The target was the putative transcriptional regulator cII from Nitratidesulfovibrio.

Target sequence: MTEHDSILEVLQEDVKRAPSGRSASQISALMGKGYSTLMNELNGSIPGHKFGLLQLIPLMQATGSTRPLDYLCGAMGCVCLSLPAGLRPLASAERDAIRAVREFGELMATLGDALGDGSISAEEGRRIKADGYEALRAIIAIVSRAEEAERVRS

Starting minibinder sequence: SNKEIRNISNMTKYAFQGMKKLILEAIEEGDNFKELIKEIRKLIKKVKKVIKKLKKMDSDDEAIEEFKESLKEQLEELEDLLEILEELES

Predicted structure:
């Protein structure tokens, strides 16, 4: 997370090596800009060339990268989680609820084990966050699928 | 650290709201709550254990107190949901 001095460096890397496979020229065209204009804005040191916050999402869409979200979340002490595409929860509302209760219970057990020595080390803190984000991801995946199914039915 | 504790607390709040939503949907759409009741009883015991351990930690730490209070609220909601499910199953 600290390998870059600014979010602009992350954006530059994404434009040059876009997961979407688009060239920097193609990305610039999608942004409605010349190549030199976009790269000058991403440079961060050129007076009169500023990359606008409102351009962030379109740029990520053009590059196919969400690494800029990881940078922002890391800077704020957060984690960015991608919603699972195509995952199917259990067939019934009862089974989905049971799975979510079990995942939350796993989170509580992990937390209880880490708290057992009366303090949380930096390593234990990272482990709790990792295990907790796994549980959160699983629960969110189930909720997102259930909400999408309800929208289709209604 | 306080920031880590607050991040963990916020994560549990968000996960709890997702879980609560699914439990409520099961109440509306389901017809057999025996296994869900069993799992919620297990969860309640685990939440109580975490709260007990947090009570033993530094009471002057604001982040720990906030986390403990948040879990107490979640516990109350779980106990309310359990009561509803037990009435429906009876």
């Amino acid at each position: 997370m600290t390998e870059h001095d600014s979010i602009l460096e992350v954006l530059q890397e994404d434009v040059k090596r876009a997961p979407s496979g688009r060239s920097a020229s193609q990305i610039s065209a999608l942004m409605g800009k010349g190549y030199s204009t976009l790269m000058n804005e991403l440079n961060g040191s050129i007076p009169g060339h500023k990359f606008g916050l409102l351009q962030l999402i379109p740029l990520m869409q053009a590059t196919g990268s969400t690494r800029p979200l990881d940078y922002l979340c890391g800077a704020m002490g957060c984690v960015c989680l991608s919603l699972p595409a195509g995952l199917r929860p259990l067939a019934s509302a009862e089974r989905d609820a049971i799975r979510a209760v079990r995942e939350f219970g796993e989170l509580m057990a992990t937390l209880g084990d880490a708290l057992g020595d009366g303090s949380i080390s930096a390593e234990e803190g990272r482990r709790i966050k990792a295990d907790g984000y796994e549980a959160l991801r699983a629960i969110i995946a189930i909720v997102s699928r259930a909400e999408e199914a309800e929208r289709v039915r209604s | 650290s306080n920031k880590e504790i607050r991040n963990i607390s916020n994560m549990t709040k968000y996960a709890f709201q997702g879980m609560k939503k699914l439990i409520l949907e099961a109440i509306e759409e389901g017809d057999n709550f025996k296994e869900l009741i069993k799992e919620i009883r297990k969860l309640i015991k685990k939440v109580k254990k975490v709260i007990k351990k947090l009570k033993k930690m530094d009471s002057d730490d604001e982040a720990i107190e906030e986390f403990k209070e948040s879990l107490k609220e979640q516990l109350e909601e779980l106990e309310d949901l359990l009561e509803i499910l037990e009435e429906l199953e009876s």

All structures and binding effects described here came from computation rather than measurement.

## Mutant 1

Changing the binder's Y to M at position 14, L to D at 36 and V to M at 50 was predicted to diminish binding sharply. No reliable complex emerged, so the starting design remained the parent. Y14 had lain against target L136 and I140, L36 against A97 and I98, and V50 against M108. Acid on a nonpolar patch may have been costly, but the mutations were not tested separately.

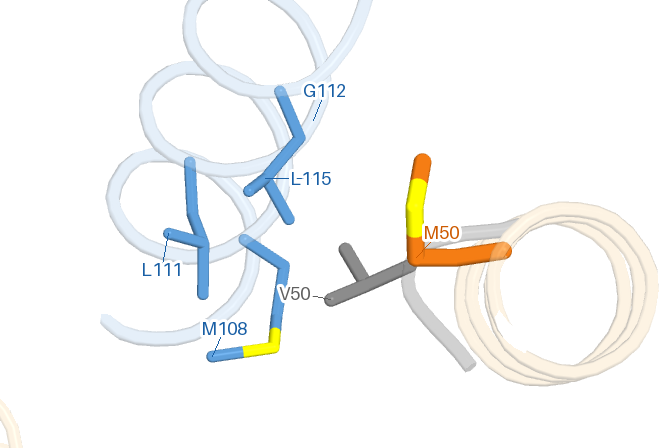
V to M at binder position 50, overlaid on the parent's pose near target M108 and L115 (old side chain gray, new orange, target residues blue). In every panel, a dashed line is a polar contact in that particular model; the description keeps to bonds found in a majority of the models.

## Mutant 2

Predicted binding was essentially unchanged by K to E at position 21, L to I at 36 and K to I at 53. E21 replaced a salt bridge to target E147 with a like-charge pairing, and I53 lost the hydrogen bond to the target's G112 backbone. Neither interaction seemed essential. I36 retained the leucine's contacts, and the parent was kept.

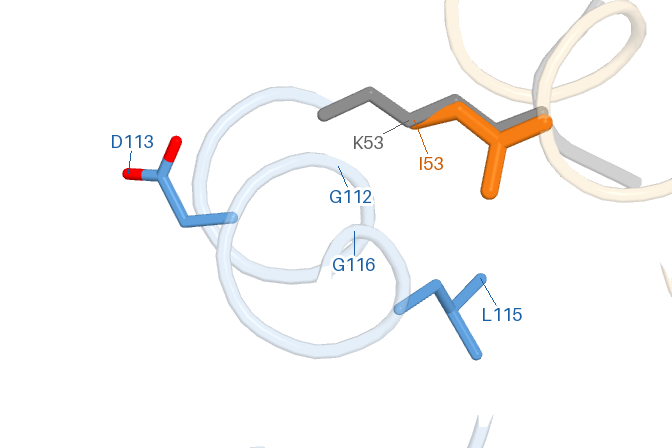
K to I at binder position 53, near target G112, L115 and G116.

## Mutant 3

Together, E to M at position 4, E to R at 25 and K to R at 53 were predicted to boost binding. In helix 1, M4 settled against target I120 and G125, where glutamate had made little contact. R25 reached target A146 and removed an acid from beside E150. R53, in helix 2, stayed against target L115 and G116. Added nonpolar contact and reduced repulsion may both have helped, and this mutant became the parent.

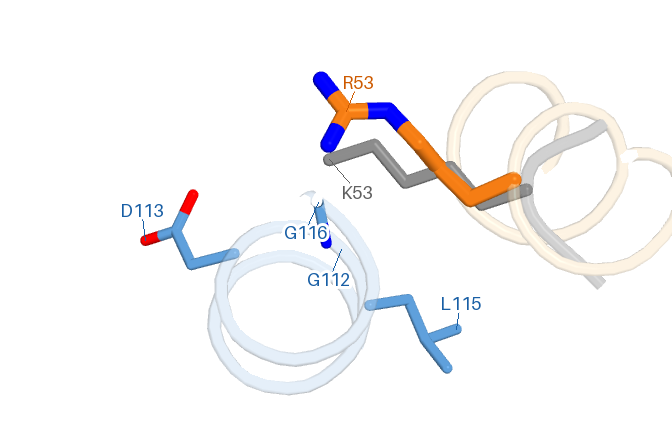
K to R at binder position 53, near target G112, L115 and G116.

## Mutant 4

M to F at position 11, E to M at 35, E to N at 39 and L to M at 43 left predicted binding about level. F11 exchanged target K129 and Y133 for G77 and L136, while M43 remained on V101 and F104. The salt bridges from binder positions 35 and 39 to target R102 disappeared, although a hydrogen bond from N39 may have partly compensated. The parent stood.

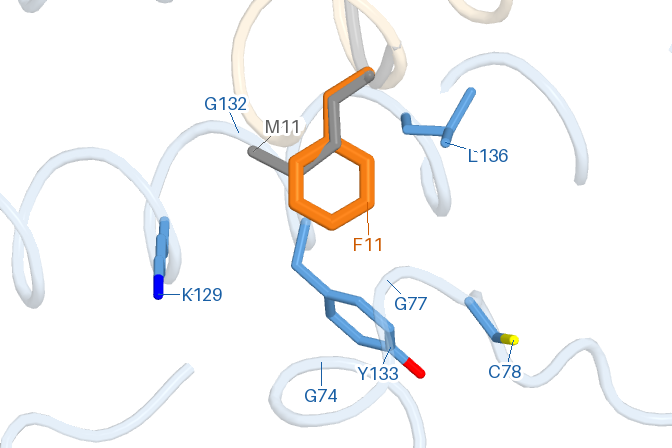
M to F at binder position 11, near target G77, G132 and L136.

## Mutant 5

With A to L at position 15, E to K at 29, L to R at 36 and K to R at 46, no clear change in binding was predicted. L15 extended to target A135 and I139, K29 met A93, and R46 formed a salt bridge with E106. R36, however, only grazed target A97 and I98. Gains and losses may have cancelled, and none of the mutations was retained.

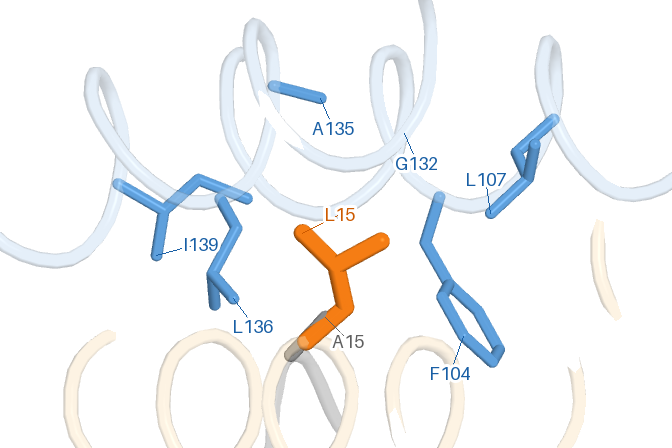
A to L at binder position 15, near target F104, A135 and I139.

## Mutant 6

A boost in binding was predicted for E to R at position 28, L to A at 54, F to Y at 67 and L to E at 71. R28 formed a salt bridge with target E150, and the binder's R25 gained one with D96. A54 largely withdrew from target L115, while positions 67 and 71, in helix 3, stayed peripheral. Better charge pairing was a plausible cause, though it was not isolated. This mutant became the parent.

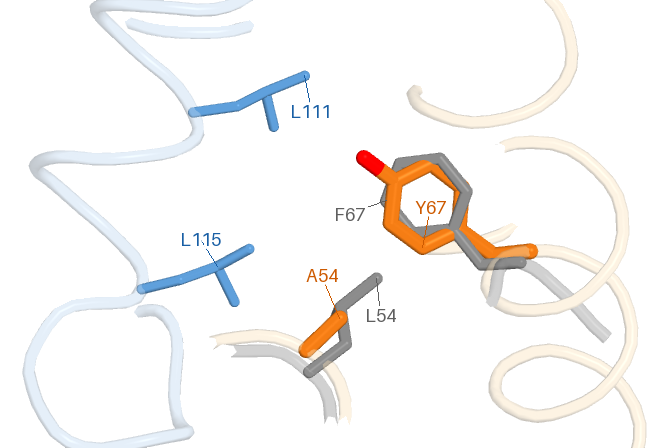
L to A at binder position 54 and F to Y at 67, near target L111 and L115.

## Mutant 7

Combining T to I at position 12, A to T at 15, F to V at 16 and M to W at 19 was predicted to diminish binding severely. The complex could not be modelled confidently, and the parent was kept. In the parent, T12 touched target L107 and M108, while A15, F16 and M19 converged on target F104. Reshaping that cluster probably spoiled a close fit.

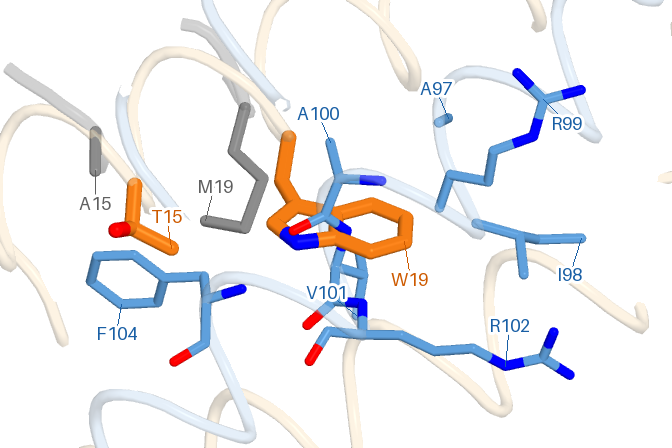
M to W at binder position 19 and A to T at 15, overlaid on the parent's pose near target A100, V101 and F104.

## Mutant 8

F to V at position 16, L to R at 22 and D to R at 31 were also predicted to diminish binding greatly. No dependable pose was found, and the mutant was dropped. Valine offered target F104 less surface, and R22 brought charge to the nonpolar site formed by target A97, I142 and V143. Either could have outweighed removing the binder's acidic D31 from beside target E94.

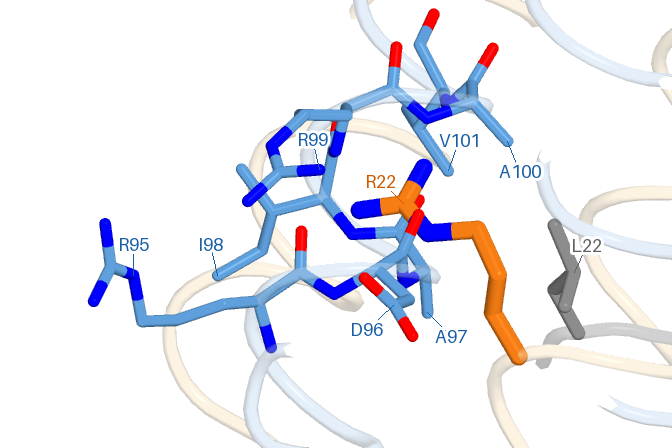
L to R at binder position 22, overlaid on the parent's pose near target A97 and A100.

## Mutant 9

Predicted binding diminished steeply with M to Q at position 19, E to D at 39, L to F at 43 and M to Y at 57. The binding mode became uncertain, so the parent remained. M19 and L43 had shared target V101 and F104, E39 had paired with R102, and M57 had covered L115. A polar amide or a bulky ring may have fitted poorly beside target F104.

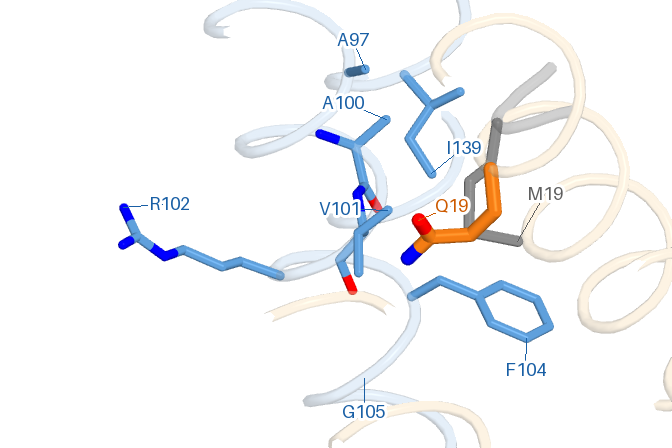
M to Q at binder position 19, overlaid on the parent's pose near target A100, V101 and F104.

## Mutant 10

L to N at position 22, R to L at 25, L to I at 36 and K to M at 56 were predicted to diminish binding. The smaller, polar N22 lost target I142 and V143, and L25 gave up the salt bridge with target D96. These losses were the likelier causes, since I36 preserved its contacts and position 56 lay at the margin. The parent was retained.

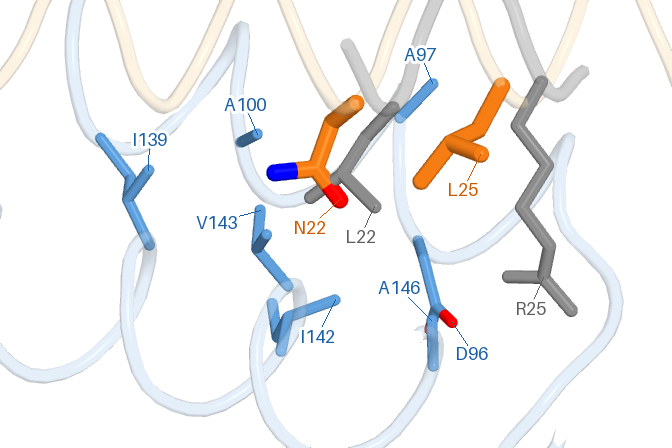
L to N at binder position 22 and R to L at 25, near target D96, A97, I142 and V143.

## Mutant 11

The combination of N to D at position 7, F to M at 16, E to K at 29 and L to K at 36 was predicted to diminish binding drastically. It gave no credible pose and was discarded. N7 had touched target G77, and L36 had covered A97 and I98. Because mutant 5 tolerated K29 and a basic residue at 36, losing the F16 ring against target F104 was a reasonable, unproven suspect.

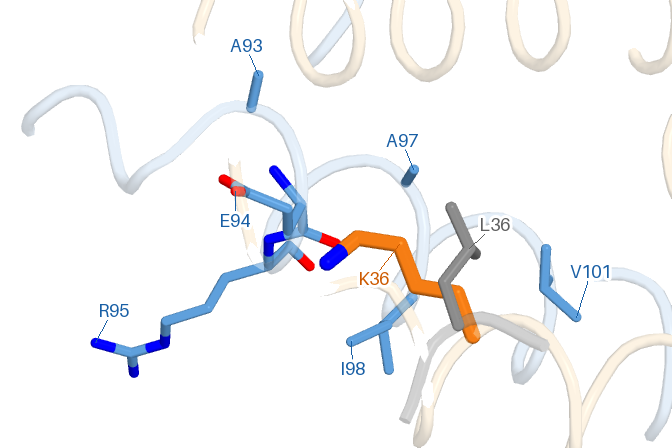
L to K at binder position 36, overlaid on the parent's pose near target A97 and I98.

## Mutant 12

Little difference in binding was predicted after G to T at position 30, I to H at 40, L to I at 43 and Y to A at 67. T30, in a loop, gained contact with target E94, whereas H40 only brushed V101 and A67 left the interface. I43 lost target M108 but held V101 and F104, which perhaps mattered more. The parent was unchanged.

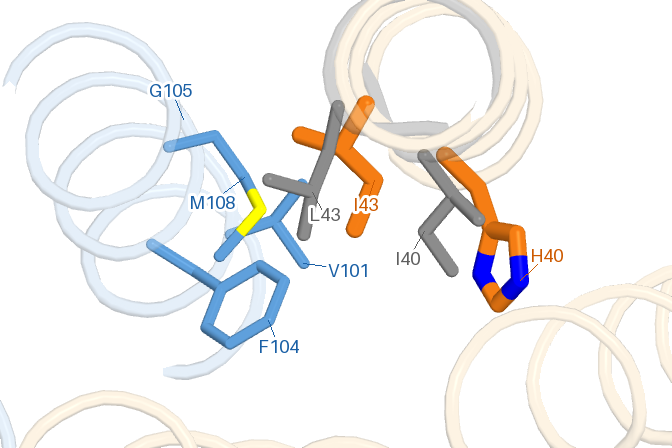
L to I at binder position 43 and I to H at 40, near target V101, F104 and M108.

## Mutant 13

A to W at position 26, L to Y at 36, K to H at 56 and M to L at 57 were predicted to diminish binding heavily. No trustworthy complex resulted, and the parent stayed. A26 had rested on target A93 and L36 on nearby A97 and I98, so the new rings may have crowded that surface. The changes near target L115 and G118 could also have contributed.

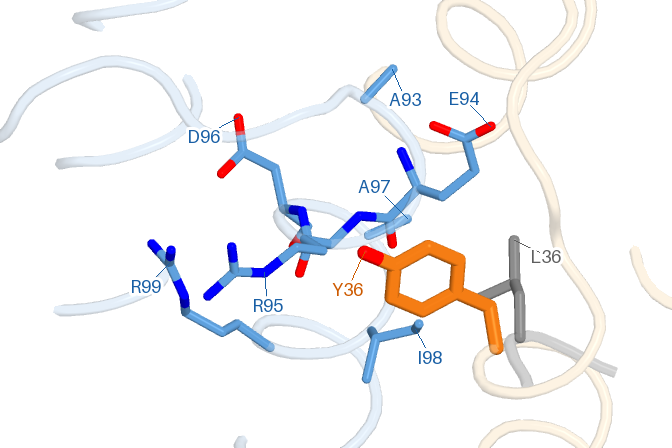
L to Y at binder position 36, overlaid on the parent's pose near target A97 and I98.

## Mutant 14

Modelled binding held steady with N to G at position 7, T to V at 12 and N to D at 32. G7 no longer reached target G77. V12, similar in shape to threonine, kept target M108 and traded L107 for F104, and D32 preserved a backbone hydrogen bond with target E94. The mutations were not carried forward.

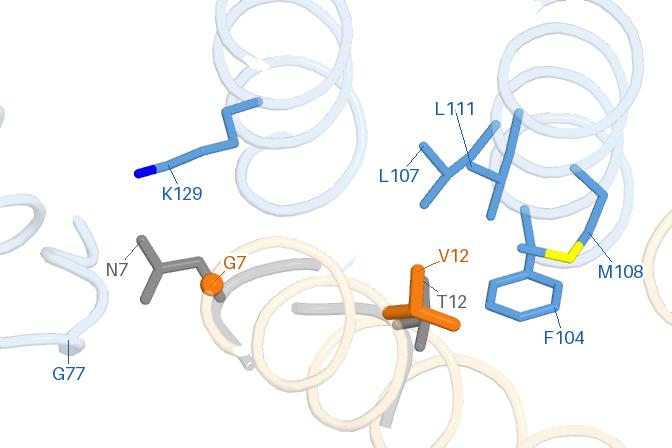
T to V at binder position 12 and N to G at 7, near target G77, F104 and M108.

## Mutant 15

Introducing I to M at position 23, A to W at 26 and E to N at 29 was predicted to diminish binding. M23 still met target V101, and N29 removed an acid near E150. W26 lay on target E94, A97 and I98 instead of A93, while the binder's T12 and R25 lost some contact. The larger ring may have displaced helix 1. The parent was kept.

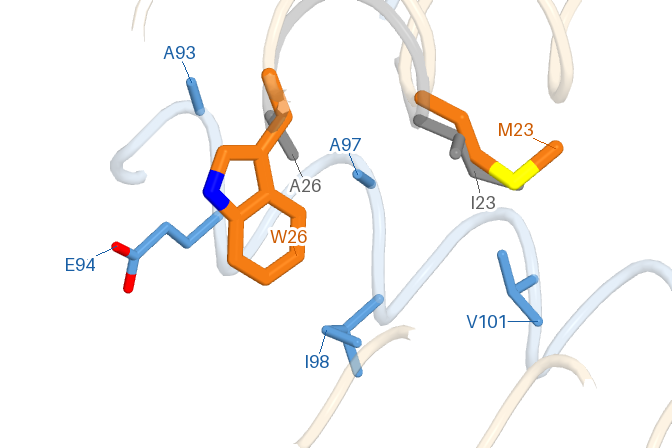
A to W at binder position 26 and I to M at 23, near target A93, A97 and V101.

## Mutant 16

R to Q at position 25, A to I at 26, E to R at 35 and L to M at 43 were predicted to diminish binding. Q25 lost the salt bridge with target D96, and R35 placed positive charge beside target R102. I26 added contact with target A97, and M43 traded M108 for G105, but the binder loop's backbone hydrogen bonds with E94 vanished. Poorer charge pairing probably contributed, and the parent stood.

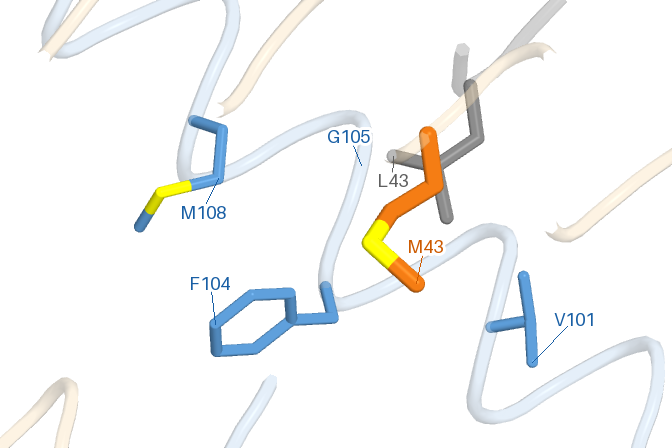
L to M at binder position 43, near target V101, F104, G105 and M108.

## Final design and target preferences

Mutant 6 was the best design overall and was predicted to bind better than the start. It carried M4, R25 and R53 from mutant 3, together with R28, A54, Y67 and E71.

Final sequence: SNKMIRNISNMTKYAFQGMKKLILRAIREGDNFKELIKEIRKLIKKVKKVIKRAKKMDSDDEAIEEYKESEKEQLEELEDLLEILEELES

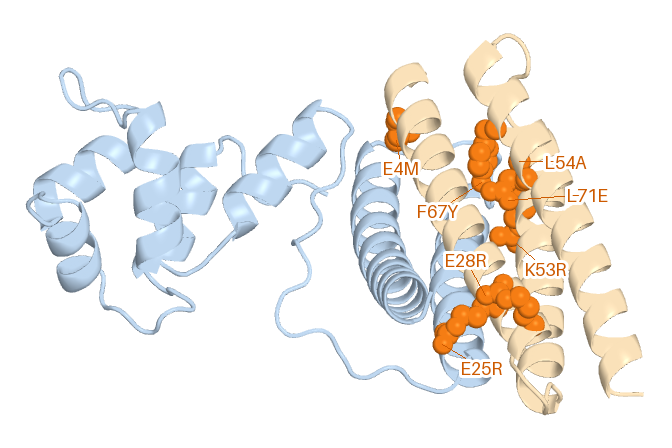
The final complex, with the target pale blue, the binder pale orange and side chains that differ from the start as orange spheres.

The predictions favored a nonpolar face on binder helices 1 and 2. At its center, F16, M19 and an aliphatic residue at 43 covered target F104, while L22 met A97, I142 and V143. Binder M4, I8, M11 and M57 extended this face toward target L111, L115, I120 and I128. At the rim, the predictions favored arginines at binder positions 25 and 28, facing target D96 and E150, and a small alanine at 26. Binder positions 11, 15, 21 and 53 tolerated some variation.

Every mutant that replaced F16 or M19, put a polar or charged residue at 22, enlarged A26 or removed R25 was predicted to bind less well. So were those that replaced M57 or set a positive charge at 35, beside target R102. The predictions argued for avoiding these changes, although each was tested only alongside other mutations.